# Editing a minibinder against a bacterial MPN domain-containing protein

How can a small protein cover exposed hydrophobic side chains while satisfying the charged groups around them? This site on a bacterial MPN domain-containing protein presents both, with phenylalanines and leucines lying among arginines and aspartates.

Target sequence: MEIYKCVYQRIIEHARREMPLEACGYLGGKGETAVEAYYLTNLDKSGEHFSFDPKEQFDAVLTMRKKQQQAIAVYHSHPETPARPSQEDIRLAFDPGMIYVIVSLAAVDPEVRAFRIVKKEVSEEPLIVIDRSDKESENREM

Starting binder, 80 residues: RIVFIAIDVPPEPEEYERRGEEGLEDLMGHVAVVLVNPTEEEIERVLRLAREFAEEIRKEQNASVALKATIEIEEVEEEQ

In silico complex, binder last:
Amino acid sequence: MEIYKCVYQRIIEHARREMPLEACGYLGGKGETAVEAYYLTNLDKSGEHFSFDPKEQFDAVLTMRKKQQQAIAVYHSHPETPARPSQEDIRLAFDPGMIYVIVSLAAVDPEVRAFRIVKKEVSEEPLIVIDRSDKESENREM
Amino acid sequence: RIVFIAIDVPPEPEEYERRGEEGLEDLMGHVAVVLVNPTEEEIERVLRLAREFAEEIRKEQNASVALKATIEIEEVEEEQ
């Protein structure tokens, strides 16, 4: 998947603001490009796991549809562990079409990685940070 | 006990026109709700929210759109 640099920075900022708790949310996208971050509340109030408020989930998806976006990824943060899915993350990954983005703040520099989780099997999804201007140039050529 | 509730989200009509027939299944989205050891009231709340969501999708598309919900229940063995 691709992600706008500004969106990439926003999920890192969200993760920092929620410390020591896990931050979580959606990435809304067009095609395979994440174009907007949707911050959601971690109902668990935990630094080791998260859960969404279902109302916030539905509301975010409706907002995405008004902007002609789709929910292409769920993101959450790991305040103290690497950017890799935990056993609980794997167990709770219900949607095989969803990309799972993990923001780790365990090291001084943030580590951001993306994964697909299908039938409890994890594979890394390439995460490519792009500038918004590159997409705007492509759109103008159409 | 883990209750998974997935509501299918159809693509917007503009996505059909842009992609044509190919790749339409790749455009189907979901709202996946995961509840750990939920009460019956918590499950009922989610189903009510899902119905409200479906109504908003129908208005948005100004068409008869059937939304499918899948509910799976997983009993979790305690290993620790």

All structures and binding outcomes here are computational estimates, and none has been measured. Each variant is compared with the parent sequence, meaning the best design so far. Residues belong to the binder unless marked as the target's.

## F4L+F53Y

Does F4L+F53Y weaken the interaction with the target? No, predicted binding is essentially unaffected, and the parent sequence stays.

In the first strand, L4 keeps contact with target F94 but loses target L92. In the third helix, Y53 covers target F58, V61 and L62 just as phenylalanine does, suggesting that either ring fits.

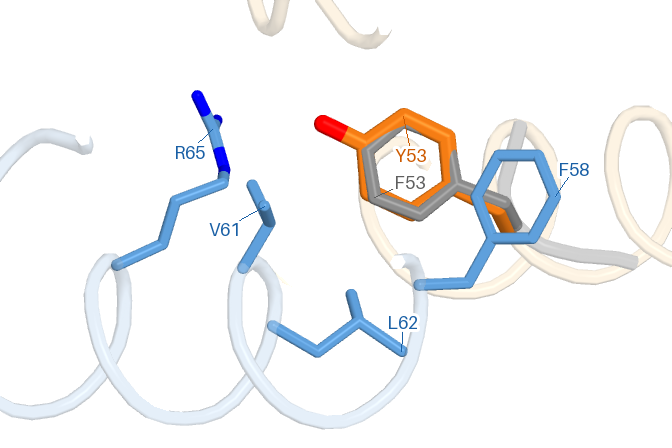
F53Y is shown with the old side chain gray, the new one orange, and target F58, V61, L62 and R65 blue. In every panel, a dashed line is a polar contact in that particular model; a bond that most other predictions lack is treated as absent in the text.

## V9Y

Were the binder to carry V9Y, how would it fare? Likely on par with the parent sequence, which is retained.

Valine in the first strand touches target R65, and tyrosine also reaches target V61. Other contacts slip, including that of F4 with target L92, which may offset the added surface.

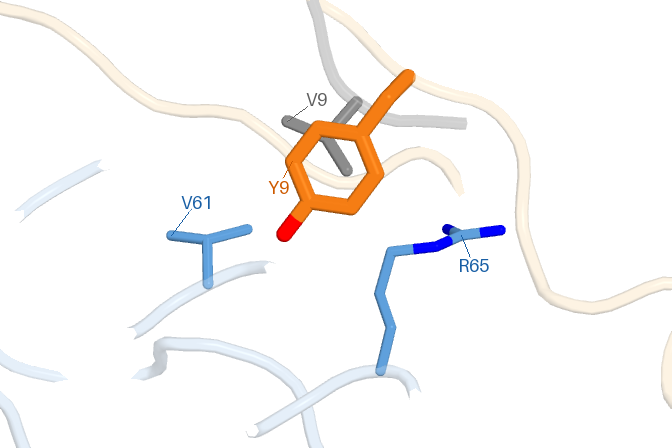
V9Y is shown beside target V61 and R65.

## E14S+V34T

Is E14S+V34T deleterious to binding? No, it is predicted to be neutral, and is not adopted.

S14 in the first helix rests against target Q68, which glutamate only grazes. T34 in the second strand keeps valine's contact with target L92, plausibly because the two side chains share a branched shape.

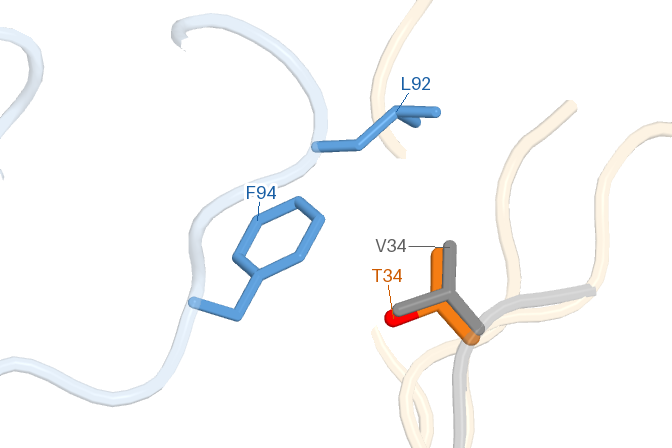
V34T is shown with target L92 and F94.

## E60H

Does E60H weaken the interaction? Yes, predicted binding is far weaker, so E60 stays.

Glutamate in the third helix lies against target R65 and forms a salt bridge with it. Histidine merely brushes target K66, and the binder shifts, losing first-strand contacts with target R91, L92 and F94. The charge pair probably helps hold the whole binder in position.

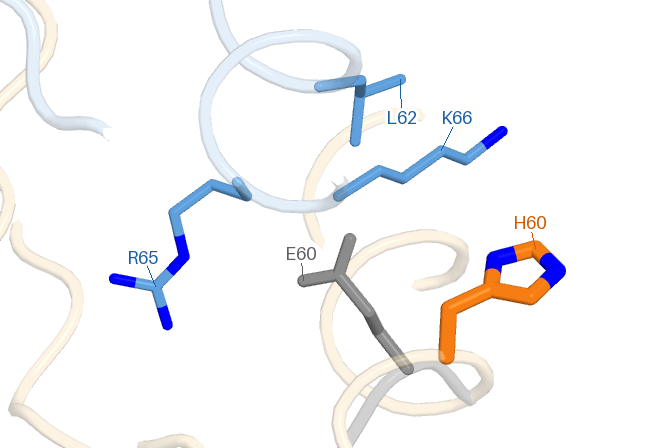
E60H is shown with target L62, R65 and K66.

## H30N+V46Y

How would a binder carrying H30N+V46Y fare? Likely worse than the parent sequence, so both edits are dropped.

H30 in the second strand hydrogen-bonds to target D95, which the shorter asparagine hardly reaches. Y46 in the third helix still meets target P54, but neighboring R45 loses its salt bridge to target D53. Either edit could be responsible.

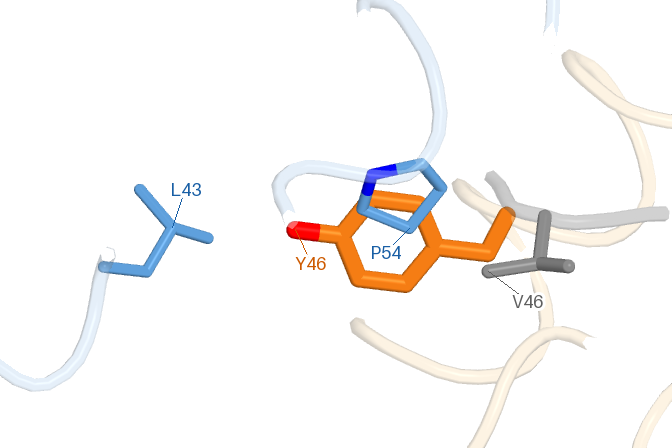
V46Y is shown with target L43 and P54.

## F4R

Is F4R deleterious to binding? No, it is predicted to be advantageous, and this variant becomes the parent sequence.

Phenylalanine in the first strand lies against target L92 and F94. Arginine keeps the contact with target F94 and hydrogen-bonds to its backbone, while E78 gains a salt bridge to target R91. A polar side chain may suit this partly polar surface, though the new hydrogen bond need not be the cause.

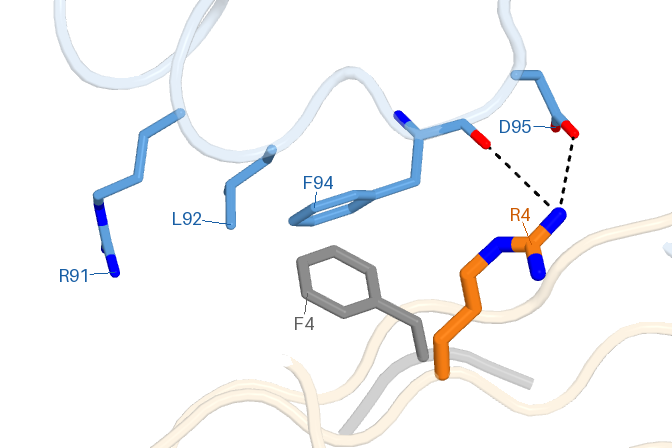
F4R is shown with target R91, L92, F94 and D95.

## L49R

Does L49R loosen the interaction? Yes, modelled binding weakens, and L49 stays.

Leucine in the third helix covers target P54, K55 and F58. Arginine loses target P54, and the bridge from R45 to target D53 breaks. A positive charge probably sits poorly on this largely nonpolar patch beside a lysine.

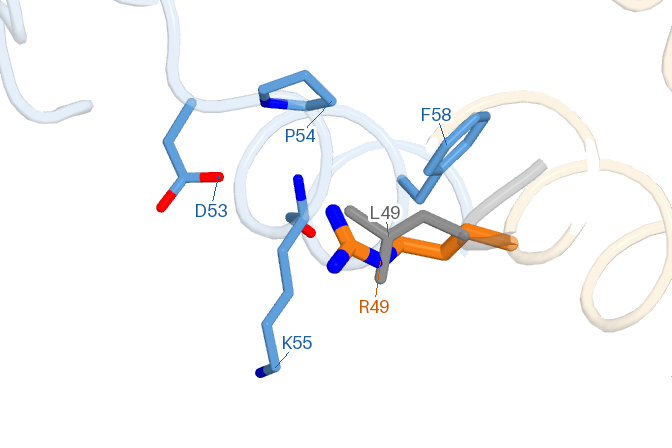
L49R is shown with target D53, P54, K55 and F58.

## S64P

Were the binder to carry S64P, how would it compare? Likely better than the parent sequence, so the edit is carried forward.

Neither residue at this loop position makes lasting contact with the target. Elsewhere, R4 moves its hydrogen bond to the backbone of target R91, A32 meets target D95, and E60 settles against target R65, while the E78 bridge disappears. Proline may stiffen the loop favorably, but the contacts give no direct explanation.

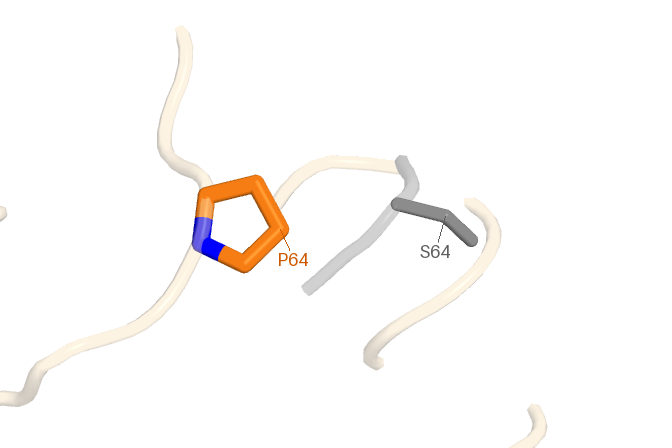
S64P is shown with the old binder laid onto the new pose and no target residue close enough to draw.

## E21G

Is E21G harmful to binding? Yes, it is predicted to be deleterious, and E21 stays.

Position 21 in the second helix has no stable target contact before or after, although E60 loses its packing against target R65. Glycine's flexibility may destabilize the helix, an indirect cost.

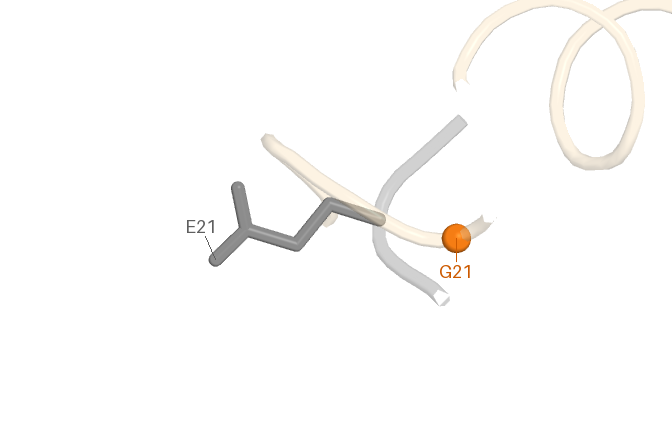
E21G is shown with no target residue near enough to draw.

## I2V

Does I2V weaken the interaction? Yes, the predicted loss is large, so I2 remains.

Isoleucine in the first strand touches target R91 and L92, whereas valine touches target L92 and F94. The R4 hydrogen bond also returns from the backbone of target R91 to that of target F94. Isoleucine's extra carbon may be what seats this strand end against target R91.

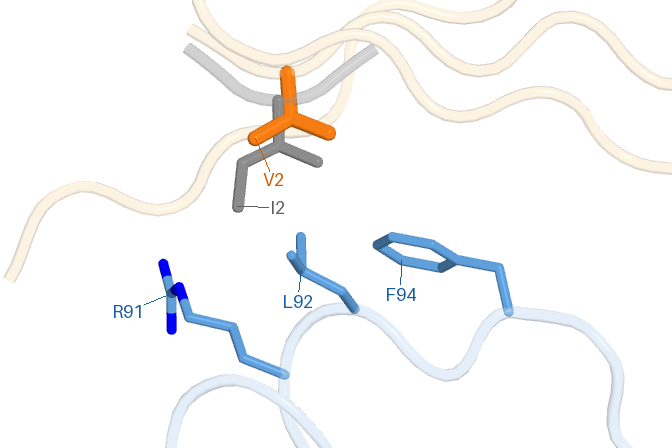
I2V is shown with target R91, L92 and F94.

## L49Y

How would the binder fare with L49Y? Likely level with the parent sequence, which stands.

Tyrosine preserves leucine's contacts with target P54, K55 and F58. The bridge from R45 to target D53 is lost, as with L49R, suggesting that arginine's penalty comes more from its charge or poorer packing than from that bridge.

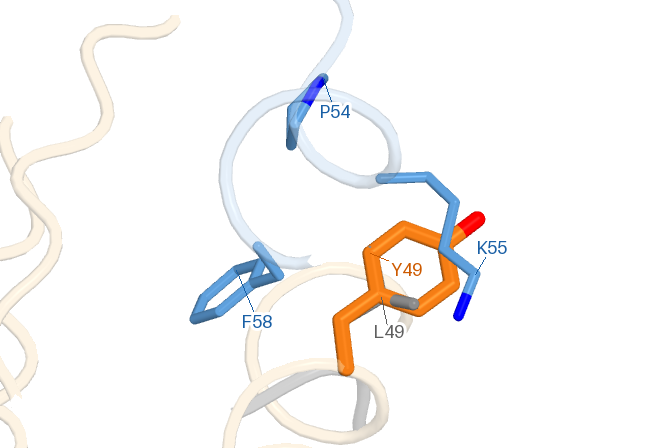
L49Y is shown with target P54, K55 and F58.

## P10E+E22K

Is P10E+E22K deleterious to binding? No, the pair is computed to be advantageous, and both edits join the parent sequence.

Neither position 10 in the first strand nor position 22 in the second helix steadily touches the target, before or after. E74 gains a salt bridge to target R91, but the contacts do not establish why the variant improves or which edit matters.

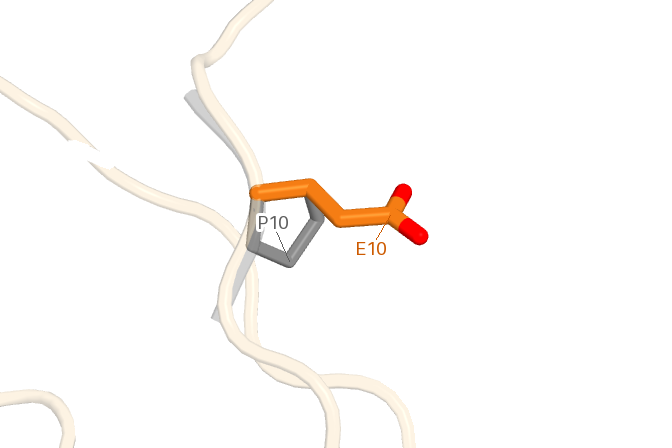
P10E is shown with no target residue within drawing range.

## M28Q+G29A

Does M28Q+G29A weaken the interaction? No, predicted binding is about the same, and neither edit is kept.

Loop residue 28 retains its backbone hydrogen bond to target R65, a bond that needs no particular side chain. Residue 29 in the second strand only skims that arginine in either form. The E74 bridge disappears without evident cost.

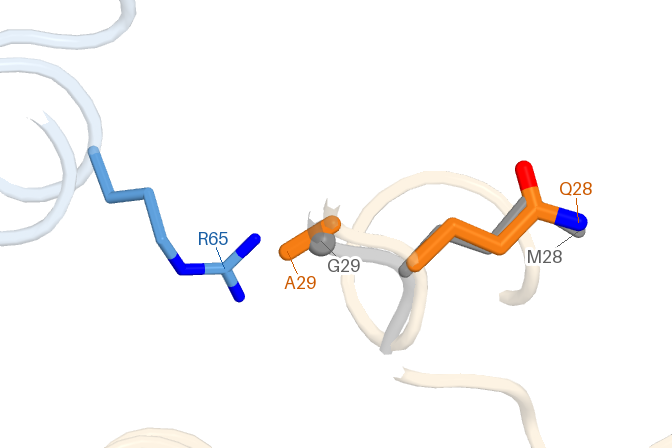
M28Q+G29A is shown with target R65.

## I5L+E60D

Were the binder to carry I5L+E60D, how would it fare? Likely worse than the parent sequence, which is retained.

Position 5 in the first strand makes only glancing contact with target F94 either way. D60 keeps the negative charge but loses the salt bridge to target R65. Aspartate's shorter reach is the likelier cause, in keeping with E60H, although I5L may contribute.

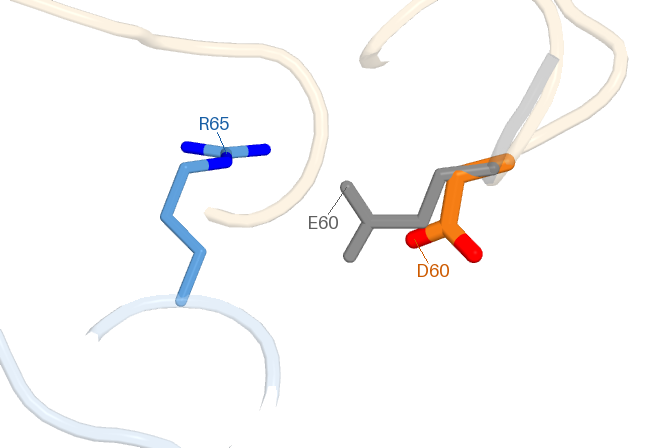
E60D is shown with target R65.

## V33F+F53L

Is V33F+F53L deleterious to binding? Yes, it is predicted to be severely so, and is discarded.

V33 in the second strand touches target P54, and phenylalanine extends to target Q57 and F58 as well. Meanwhile, L53 gives up target V61 and I7 loses target F58. The new ring may crowd the patch while leucine leaves part of it uncovered.

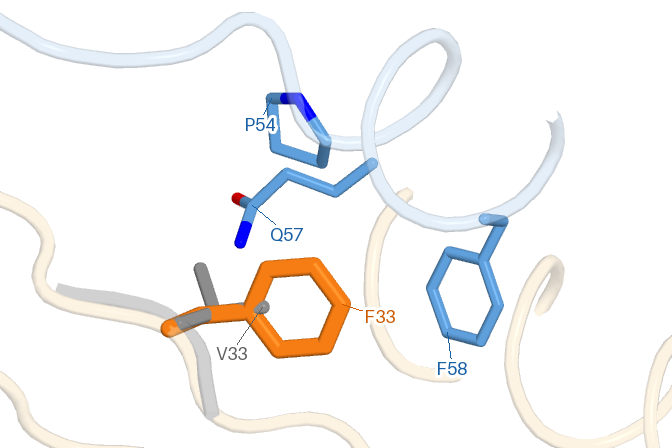
V33F is shown with target P54, Q57 and F58.

## E74S

Does E74S weaken the interaction? No, modelled binding is essentially unchanged, and the parent sequence stays.

Serine removes the third strand's salt bridge to target R91 and makes no lasting contact of its own. That bridge therefore seems dispensable, perhaps because water solvates the separated charges about as well.

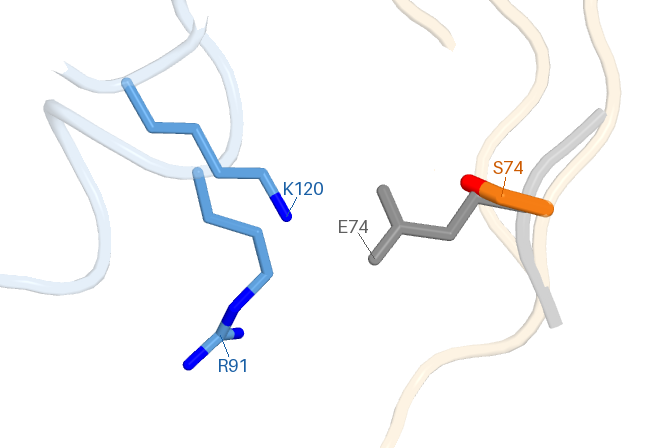
E74S is shown with target R91 and K120.

## R4S+D26N

How would a binder with R4S+D26N compare? Likely on par with the parent sequence, so neither edit is adopted.

S4 still touches target F94 but lacks arginine's hydrogen bond to the backbone of target R91. N26 in the second helix preserves a backbone hydrogen bond to target R65. Unless the edits offset each other, a small polar residue also serves at position 4.

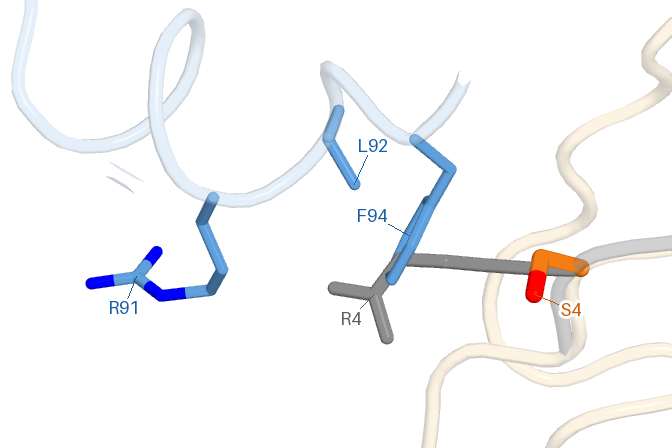
R4S is shown with target R91, L92 and F94.

## M28D+F53L

Is M28D+F53L detrimental to binding? Yes, predicted binding is weaker, and the pair is dropped.

D28 keeps the backbone hydrogen bond to target R65, while L53 again loses target V61. Both variants containing F53L fare worse, which points toward a need for the ring, though neither isolates that edit.

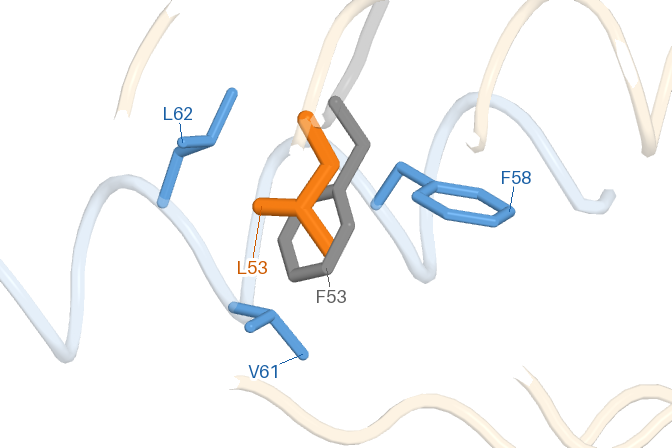
F53L is shown with target F58, V61 and L62.

## The resulting design

The best design carries F4R+S64P+P10E+E22K. It is predicted to bind far better than the starting binder, and its interface is modelled with confidence.

Final sequence: RIVRIAIDVEPEPEEYERRGEKGLEDLMGHVAVVLVNPTEEEIERVLRLAREFAEEIRKEQNAPVALKATIEIEEVEEEQ

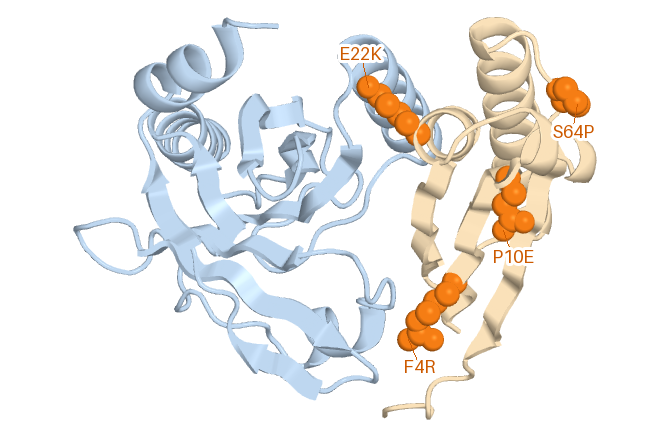
The whole final complex is shown with the target pale blue, the binder pale orange, and side chains that differ from the start as orange spheres.

## What this target wants from a binder

The predictions favor hydrophobic cover over target P54, F58, V61 and L62, supplied by binder residues including I7, V31, V33, L49 and F53. Leucine or tyrosine suits position 49, and an aromatic ring appears preferable at 53. Around target R91, L92 and F94, they favor isoleucine at binder position 2 and a polar residue at 4, either arginine or possibly serine.

Among the salt bridges, the one from E60 to target R65 appears to matter most, while those from R45 and E74 seem expendable. The hydrogen bond from H30 to target D95 may also be worth preserving. Away from the interface, the predictions favor P64 and the combination of E10 with K22.

They disfavor valine at 2, glycine at 21, arginine at 49 and histidine at 60. On the less certain evidence of paired edits, they also discourage aspartate at 60, leucine at 53 and bulky rings at 33 or 46.